# Tuning an antibody against ferrous iron transport protein A

Ferrous iron transport protein A is a small protein associated with iron uptake in bacteria. The site addressed here consists of a loop and the strands beside it, with a few helix and loop residues around the edge.

The target sequence: MKILSLNLVTSGIPHKIVEIKSGLEARKKLLAMGIHVGDAIIKLNHSRWSPVLIRNVTTRSSKIAIGQGLASKILVGDDQL

The starting binder, an antibody Fv: VH: QVQLVQSGAEVRKPGASVTVSCKTSGYTFLFYSIVWVRQAPGQGLEWMGVINPLMGKTYFAQKFKGRVTLTRDTSTSTVFMELSSLRSDDTAIYYCAREIDLSEDAGEDELKMFWGQGTLVTVSS VL: DIVMTQSPLSLPVTPGEAASISCRSSQSLVNKNGNSDLDWYLQKPGQSPQLLIYLASKRATGVPHRFSGSGSGTEFTLKISRVEAEDVGVYYCMQADESYTFGQGTKVEIK

Here is the predicted structure of the unmutated complex.
Amino acid sequence: MKILSLNLVTSGIPHKIVEIKSGLEARKKLLAMGIHVGDAIIKLNHSRWSPVLIRNVTTRSSKIAIGQGLASKILVGDDQL
Amino acid sequence: QVQLVQSGAEVRKPGASVTVSCKTSGYTFLFYSIVWVRQAPGQGLEWMGVINPLMGKTYFAQKFKGRVTLTRDTSTSTVFMELSSLRSDDTAIYYCAREIDLSEDAGEDELKMFWGQGTLVTVSS
Amino acid sequence: DIVMTQSPLSLPVTPGEAASISCRSSQSLVNKNGNSDLDWYLQKPGQSPQLLIYLASKRATGVPHRFSGSGSGTEFTLKISRVEAEDVGVYYCMQADESYTFGQGTKVEIK
């Protein structure tokens, strides 16, 4: 299983969140956005300056915008769901 | 439909400042960064900088650091570009544009770059 | 800063003939994914610029197949296989690897 940060993964296919690397503040922010370790998410865009857009498949969320810095702290597995 | 509508033409004297607004509609403002490009009369395109509207983070071309400020107002879906210490060679048309989405599954509108109509700023003594 | 150099700067063409525009960067544009962060834009007379090619070789939505991009690293080419009257304007390459930098532009005209 290859592990990548969310800002680098391939868009359009599901990935599972395996780890959130950072302190308590980043984890609290992601929990408030409905994002949990173990959730399946789809990255929706590839851009140079824009926020990372995702949809949480597990929770059937609408589009969620995540800053590039915060996205780099979310590690996902390369396993197909 | 996606639109970027810029404020009207401005005339300034050297040493003054100018602010150009870029009001967006037809998409979710927080999802796309806005780039700023200018074009002097008869000249090529020049990138000035970009603002990510989610947290207001900005990046500037080295030439403009210290003179350009980019801000946004999320309640009006509007970006503002301020250029200070104006010189005559700042006379140009200033454009805002929405950043494209480069993903392979991006829709037609994501791969299309939407531009404002341009704002002429004239700096003369 | 990355310097982008285009050639030629002026390109008179006959309709139906091929056209080729070169773009060279002062440093490699290969990104972390192995793609080259090089875009091509067309600015038609009196219009805002429009994206033609991104990541060196990929056509933007709605761009005719007569436009093709090639190259990697530091040297890139835009080709128009059969120039049409609507293709007149100024073509810019732009690096998007570190900030953005446009080339000088290539003015394509029908002669």

Binder residues carry H: for the heavy chain or L: for the light chain, numbered sequentially along each chain rather than by an antibody scheme. Residues without a prefix belong to the target. All structures and binding effects here are computed, not measured.

In the starting model, the antibody surrounds the loop from Asn45 to Pro51, while CDR-H1 and CDR-H2 also reach Leu53, Lys63, Ala65 and Ile66. Each design is built on, and compared with, the best so far, called the parent sequence.

## 1. H:Leu54 and L:Asp37

How does H:p.Leu54Asp + L:p.Asp37Leu affect the predicted favourability of binding? It drops sharply. In the parent, H:Leu54 rests against Pro51, Ala65 and Ile66, and L:Asp37 forms a salt bridge with Arg48. The variant has no reliable pose. Putting charge on a greasy patch and removing an arginine's partner could each be costly.

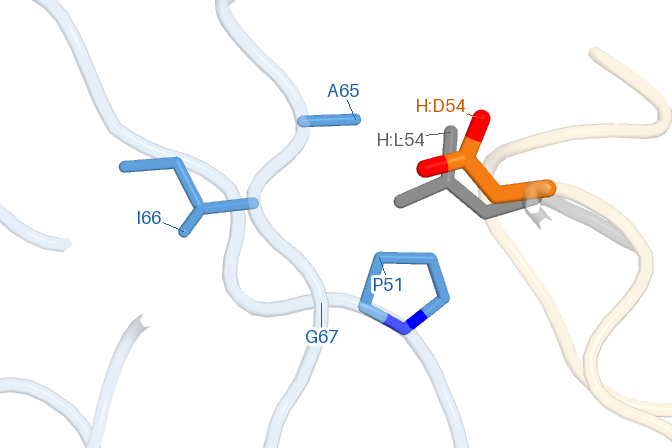
H:p.Leu54Asp beside Pro51, Ala65, Ile66 and Gly67, with the old side chain gray, the new one orange and target residues blue. These views use one predicted model apiece and draw its polar contacts as dashes; some don't hold up in repeat predictions, and the text doesn't count them.

## 2. H:Glu99 to tryptophan

Should H:p.Glu99Trp bind worse than the parent sequence? Yes, far worse, by prediction. This CDR-H3 glutamate hydrogen-bonds to the backbone of Arg48, Trp49 and Ser50, and to the Ser50 side chain. A bulky indole cannot accept those bonds, which may be why no convincing complex emerges.

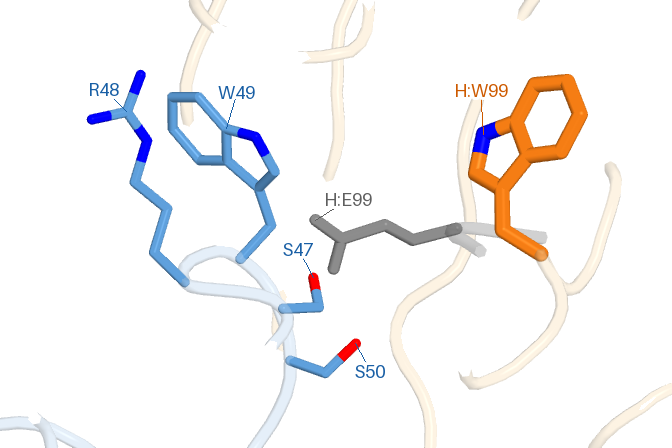
H:p.Glu99Trp with Ser47, Arg48, Trp49 and Ser50.

## 3. H:Ser33 to threonine

Does H:p.Ser33Thr reduce predicted binding? Yes, severely. H:Ser33 in CDR-H1 nestles against Trp49 and Ser50, bonding to the Trp49 backbone through its hydroxyl and to Ser50 through its own backbone. Threonine keeps the hydroxyl, yet the model finds no trustworthy pose, suggesting there is no room for an extra methyl.

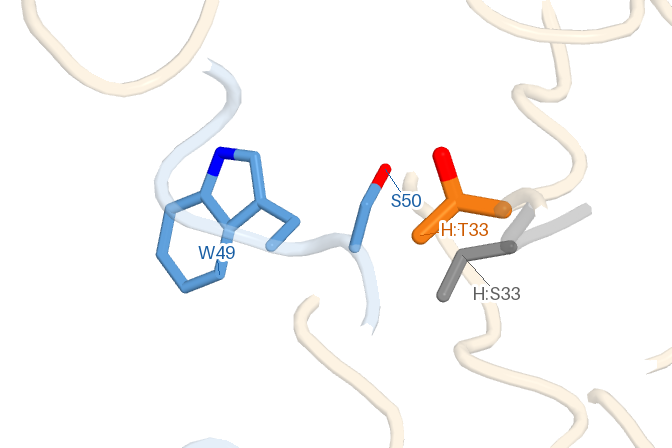
H:p.Ser33Thr next to Trp49 and Ser50.

## 4. H:Glu99 to aspartate

Does H:p.Glu99Asp retain, exceed or fall short of the parent's predicted binding? It falls short. Aspartate hydrogen-bonds to Ser47 and Ser50 but loses glutamate's bonds to the loop backbone, and H:Leu102 loses contact with Arg48. The charge is the same, so reach appears to matter.

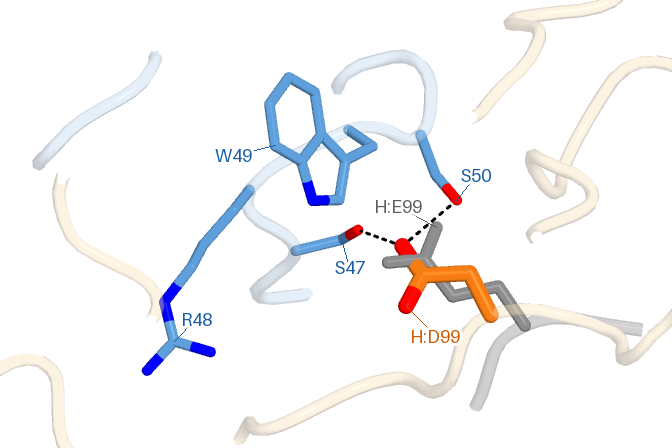
H:p.Glu99Asp with the loop from Ser47 to Ser50.

## 5. L:Ser99 to glycine

How does L:p.Ser99Gly look for binding? Promising: predicted binding improves, and this becomes the parent sequence. Serine and glycine alike only graze Trp49, and neighbouring L:Tyr100 loses its contact with Arg48, so the contacts do not explain the gain. Glycine may let CDR-L3 adopt a more comfortable backbone shape.

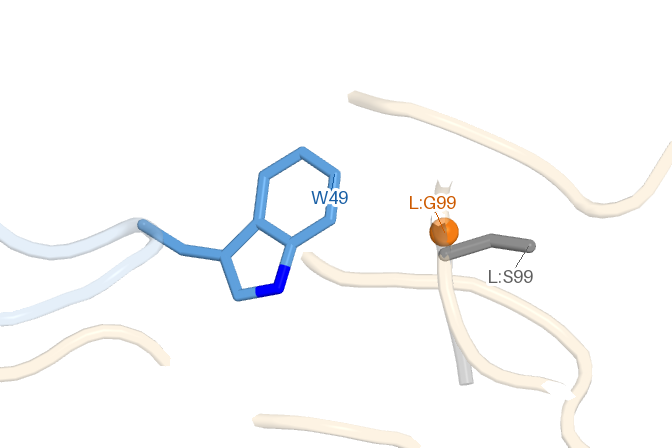
L:p.Ser99Gly near Trp49.

## 6. H:Ser33 and H:Asp105

What does H:p.Ser33Ala + H:p.Asp105Asn do to the computed favourability of binding? It goes up, and both changes carry forward. Alanine gives up the hydroxyl's bond to Trp49 but stays against Trp49 and Ser50 and keeps its backbone bond. H:Asn105 trades aspartate's hydrogen bond to Ser11 for a glancing contact with Ser11 and Gly12, while H:Glu99 gains contact with Ser47.

Neither change can take sole credit, but the hydroxyl at H:33 is evidently dispensable. Small size seems to matter more.

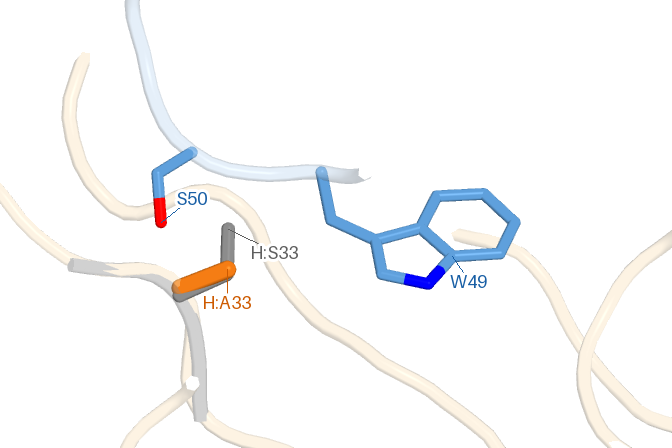
H:p.Ser33Ala beside Trp49 and Ser50.

## 7. H:Phe31 to tyrosine

Is H:p.Phe31Tyr expected to bind worse than its parent? No, about the same, and the parent sequence stays. Either ring lies across Leu53, Lys63 and Ala65. The added hydroxyl finds no hydrogen-bond partner on the target, suggesting that the ring does the work.

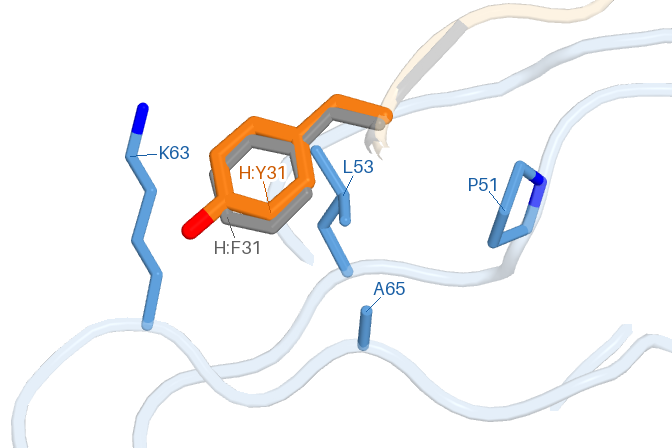
H:p.Phe31Tyr with Pro51, Leu53, Lys63 and Ala65.

## 8. H:Leu54 and H:Asp101

Does H:p.Leu54Ile + H:p.Asp101Met weaken modelled binding? Yes, greatly. Isoleucine, which branches closer to the backbone, keeps Pro51 but misses Ala65 and Ile66. Methionine still touches Asn45 but lacks aspartate's hydrogen bond to the His46 backbone. H:Pro53 picks up Pro51, while H:Glu99 loses Ser47. Either the poorer hydrophobic fit or the missing bond could be responsible.

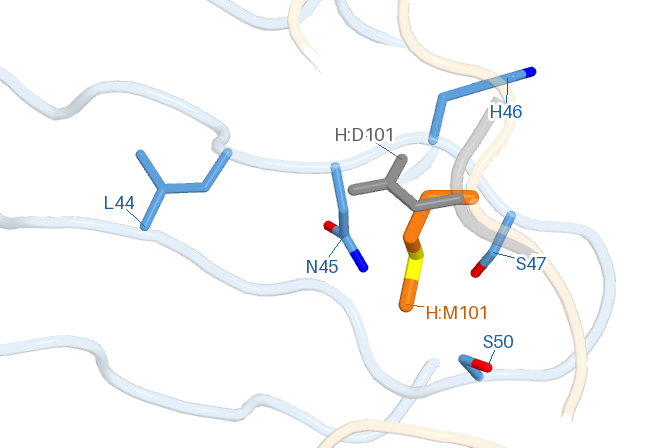
H:p.Asp101Met with Leu44, Asn45, His46, Ser47 and Ser50.

## 9. L:Asp39 and L:Tyr100

Does L:p.Asp39Ser + L:p.Tyr100Met match, beat or trail the parent's expected binding? It trails. The salt bridge from L:Asp39 to Arg48 disappears, and serine makes no lasting contact in its place. Methionine leans on Trp49 as tyrosine does, but without the hydrogen bond. Both polar losses plausibly contribute.

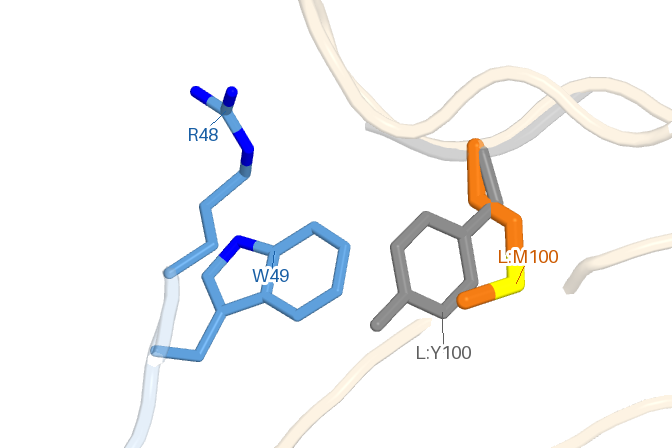
L:p.Tyr100Met beside Arg48 and Trp49.

## 10. H:Glu99 and L:Lys32

What is the binding outlook for H:p.Glu99Leu + L:p.Lys32Leu? Poor: predicted binding declines. L:32 touches Leu8 as either residue, but H:Leu99 loses all of glutamate's hold on the loop, and the pose shifts. H:Ala33 and H:Asn52 lose their hydrogen bonds to the target. New contacts, from H:Tyr32 to Leu53 and Lys63 and from H:Asn52 to Ser50, do not compensate. The glutamate probably helps hold the interface in register.

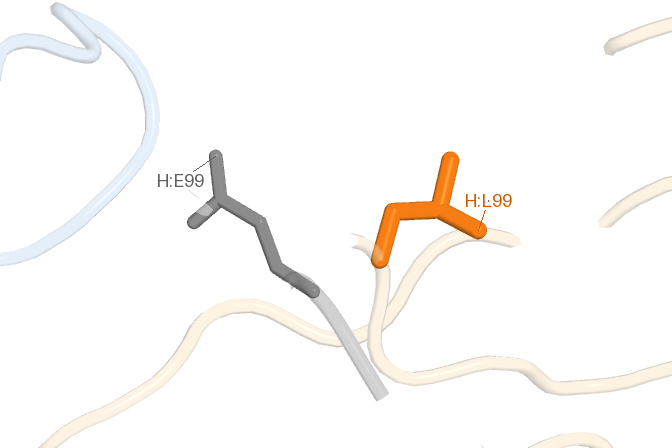
H:p.Glu99Leu with the old binder laid onto the new pose, where no target residue is close enough to be drawn.

## 11. L:Ala96 to leucine

How does the predicted favourability of binding respond to L:p.Ala96Leu? It goes down. Alanine sits against Arg48, whereas leucine engages it through a backbone hydrogen bond. Meanwhile, the L:Asp39 salt bridge to Arg48 and the L:Tyr100 bond to Trp49 both disappear. The larger side chain likely crowds this corner.

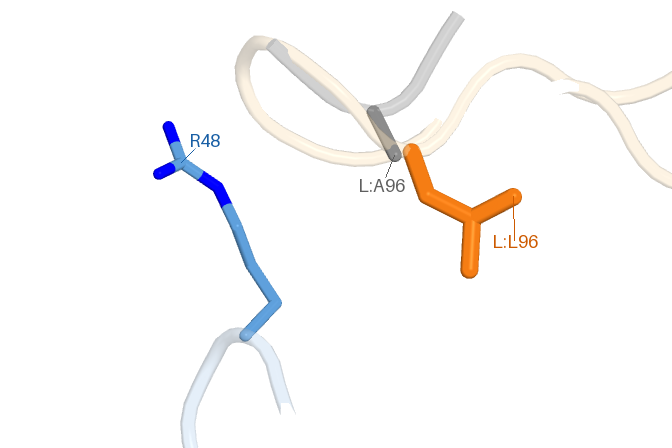
L:p.Ala96Leu next to Arg48.

## 12. H:Phe31 and H:Leu54

Should we expect H:p.Phe31Val + H:p.Leu54Tyr to bind worse than the parent sequence? Yes, much worse. Valine touches Leu53 but cannot span to Lys63 and Ala65 as phenylalanine does. Tyrosine keeps Pro51 and Ala65 but loses Ile66, and H:Asn52 comes away from Pro51. Both replacements cover less of this surface, so shape seems to count as well as hydrophobicity.

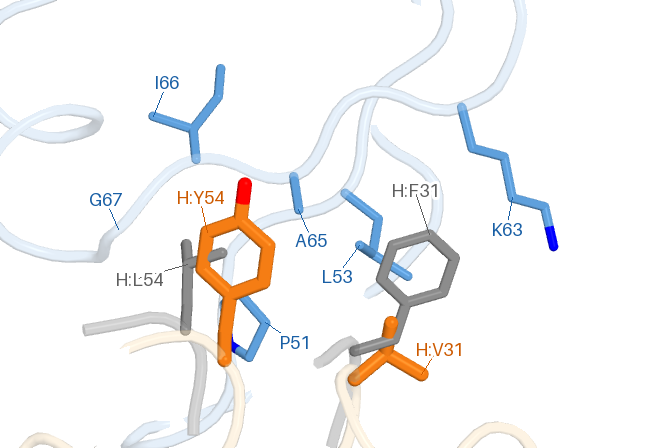
H:p.Phe31Val + H:p.Leu54Tyr with Pro51, Leu53, Lys63, Ala65, Ile66 and Gly67.

## 13. H:Asp101 and L:Tyr100

Does H:p.Asp101Glu + L:p.Tyr100Phe lower predicted binding? Yes, by a wide margin. Glutamate stays against Asn45 but loses the bond to the His46 backbone, perhaps because it is too long. Phenylalanine stays against Trp49 but has no hydroxyl to bond with it. H:Glu99 also loses Ser47. Two conservative changes can together be expensive, though their shares are unresolved.

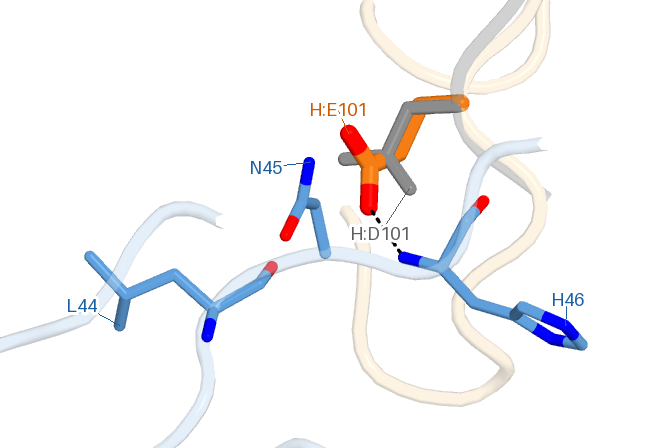
H:p.Asp101Glu with Leu44, Asn45 and His46.

## 14. H:Asn52 and L:Gly99

Does H:p.Asn52Tyr + L:p.Gly99Ser keep, surpass or miss the parent's computed binding? It misses by a long way, with no dependable pose. In the parent, H:Asn52 hydrogen-bonds to the Trp49 backbone and touches Pro51, while L:Gly99 only skims Trp49. Serine at L:99 allowed a pose in the starting antibody, so the bulky tyrosine is the likelier cause.

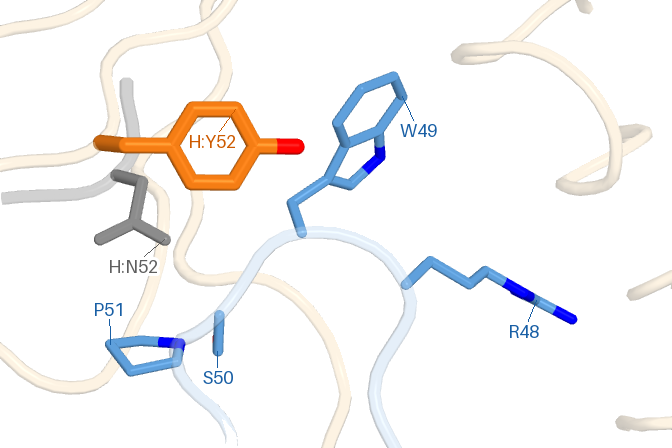
H:p.Asn52Tyr laid onto the earlier design's pose, with Arg48, Trp49, Ser50 and Pro51.

## 15. H:Ala33 and H:Glu99

How does binding look with H:p.Ala33His + H:p.Glu99Tyr? Very poor in the prediction, which yields no credible complex. The parent's alanine and glutamate both sit tight against Trp49 and Ser50. Two rings here probably overfill the space while removing the carboxylate that grips the loop backbone, consistent with designs 2 and 3.

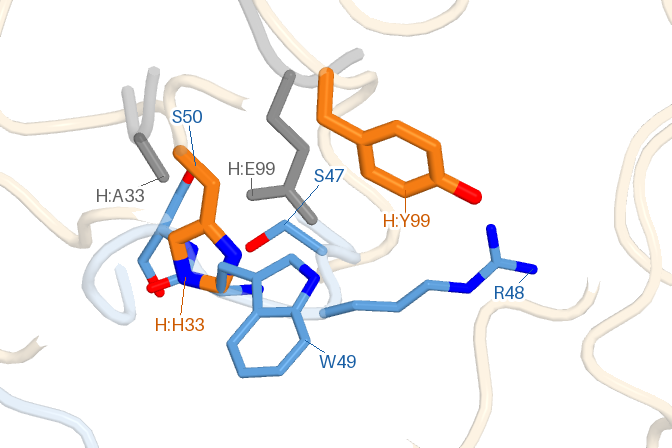
H:p.Ala33His + H:p.Glu99Tyr laid onto the earlier design's pose, with Ser47 through Ser50.

## 16. H:Leu54 and H:Tyr59

Which way does H:p.Leu54Pro + H:p.Tyr59Trp move the modelled favourability of binding? Down. Proline reaches only Pro51, giving up Ala65 and Ile66. Tryptophan meets Trp49 as tyrosine does, but L:Tyr100 no longer presses against Trp49, and H:Asn52 loses Pro51. Losing leucine's reach is a plausible cause, although the larger ring may also disturb its neighbours.

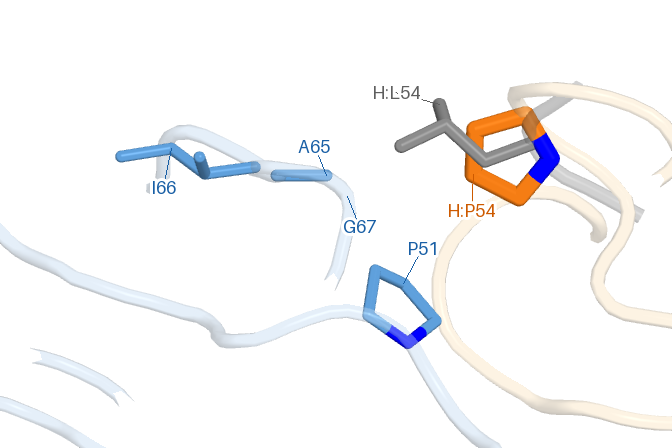
H:p.Leu54Pro beside Pro51, Ala65, Ile66 and Gly67.

## 17. H:Phe31 and H:Met55

Is H:p.Phe31Tyr + H:p.Met55Glu predicted to bind worse than its parent? No, better, and it becomes the parent sequence. Tyrosine keeps the contacts with Leu53, Lys63 and Ala65. Methionine has no lasting target contact, while glutamate brushes Lys29 and Gly67. Arg48 changes partners, losing its salt bridges to L:Asp37 and L:Asp39 and its packing against L:Ala96, and gaining a bond to the L:Asp97 backbone.

Tyrosine alone made little difference in design 7, which points to the glutamate or the combination. Attraction to Lys29 is possible, but so faint a contact is thin evidence.

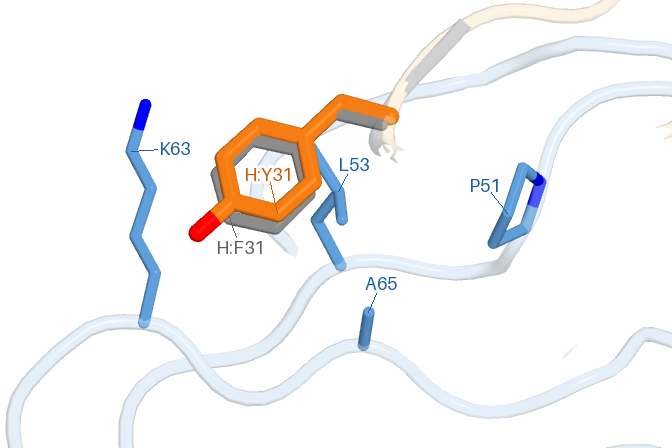
H:p.Phe31Tyr with Pro51, Leu53, Lys63 and Ala65.

## 18. H:Val50 and L:Tyr100

Does H:p.Val50Tyr + L:p.Tyr100Met reduce expected binding? Yes, so the parent sequence stands. Both new residues contact Trp49, which H:Val50 already does and L:Tyr100 by now only just reaches. H:Val35 joins them, L:Lys32 meets Leu8, and the L:Asp37 salt bridge returns. However, H:Tyr59 loses Trp49 and L:Asp97 loses Arg48. The tyrosine may displace a neighbour, but the contacts give no clear explanation.

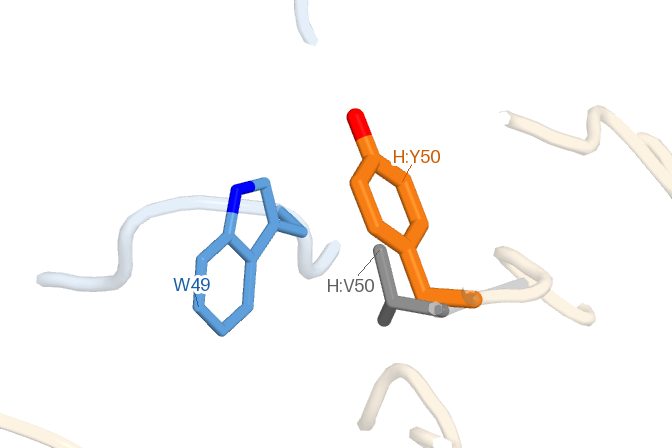
H:p.Val50Tyr next to Trp49.

## What this target wants

The best design is design 17, which carries H:p.Phe31Tyr + H:p.Ser33Ala + H:p.Met55Glu + H:p.Asp105Asn + L:p.Ser99Gly. It has a confidently modelled interface and is predicted to bind far better than the starting antibody.

Its sequence: VH: QVQLVQSGAEVRKPGASVTVSCKTSGYTFLYYAIVWVRQAPGQGLEWMGVINPLEGKTYFAQKFKGRVTLTRDTSTSTVFMELSSLRSDDTAIYYCAREIDLSENAGEDELKMFWGQGTLVTVSS VL: DIVMTQSPLSLPVTPGEAASISCRSSQSLVNKNGNSDLDWYLQKPGQSPQLLIYLASKRATGVPHRFSGSGSGTEFTLKISRVEAEDVGVYYCMQADEGYTFGQGTKVEIK

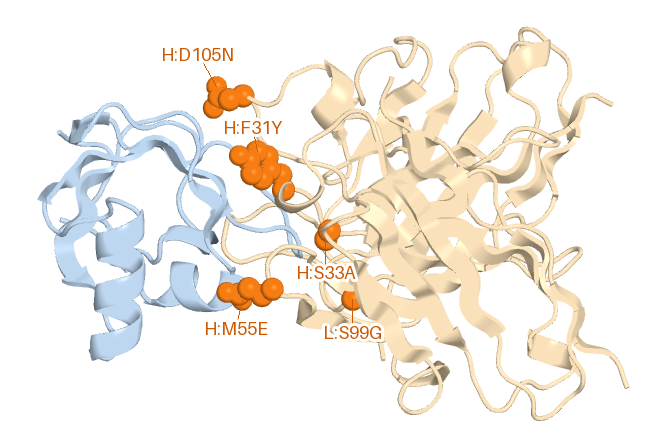
The whole final complex, with the target pale blue, the binder pale orange and side chains that differ from the start as orange spheres.

Above all, the predictions favour a precise grip on the backbone of the Asn45 to Pro51 loop. Glutamate at H:99 has the length and charge for it, and every replacement tried fares worse. H:Asn52 and H:Asp101 add backbone bonds and look worth keeping, though they are only changed alongside other residues. H:Leu102 pairs with His46 backbone to backbone.

Around Trp49 and Arg48, the predictions favour small residues: alanine at H:33 and L:96, and glycine at L:99. H:Val50 and H:Tyr59 supply nonpolar contact with Trp49, and no design replacing L:Tyr100 improves on its parent. The best design holds Arg48 through the backbones of L:Ala96 and L:Asp97, so salt bridges there appear optional.

The adjacent surface suits an aromatic ring at H:31 and leucine at H:54, the only residue modelled there that reaches Pro51, Ala65 and Ile66 together. At the rim, H:Glu55 and H:Asn105, the latter bonded to the Ser11 backbone in the final model, belong to favoured pairs of changes without being tested alone.

The predictions argue against adding bulk at H:33, H:52, H:99 or L:96, and against assuming that a conservative swap is safe wherever a side chain bonds to the target's backbone.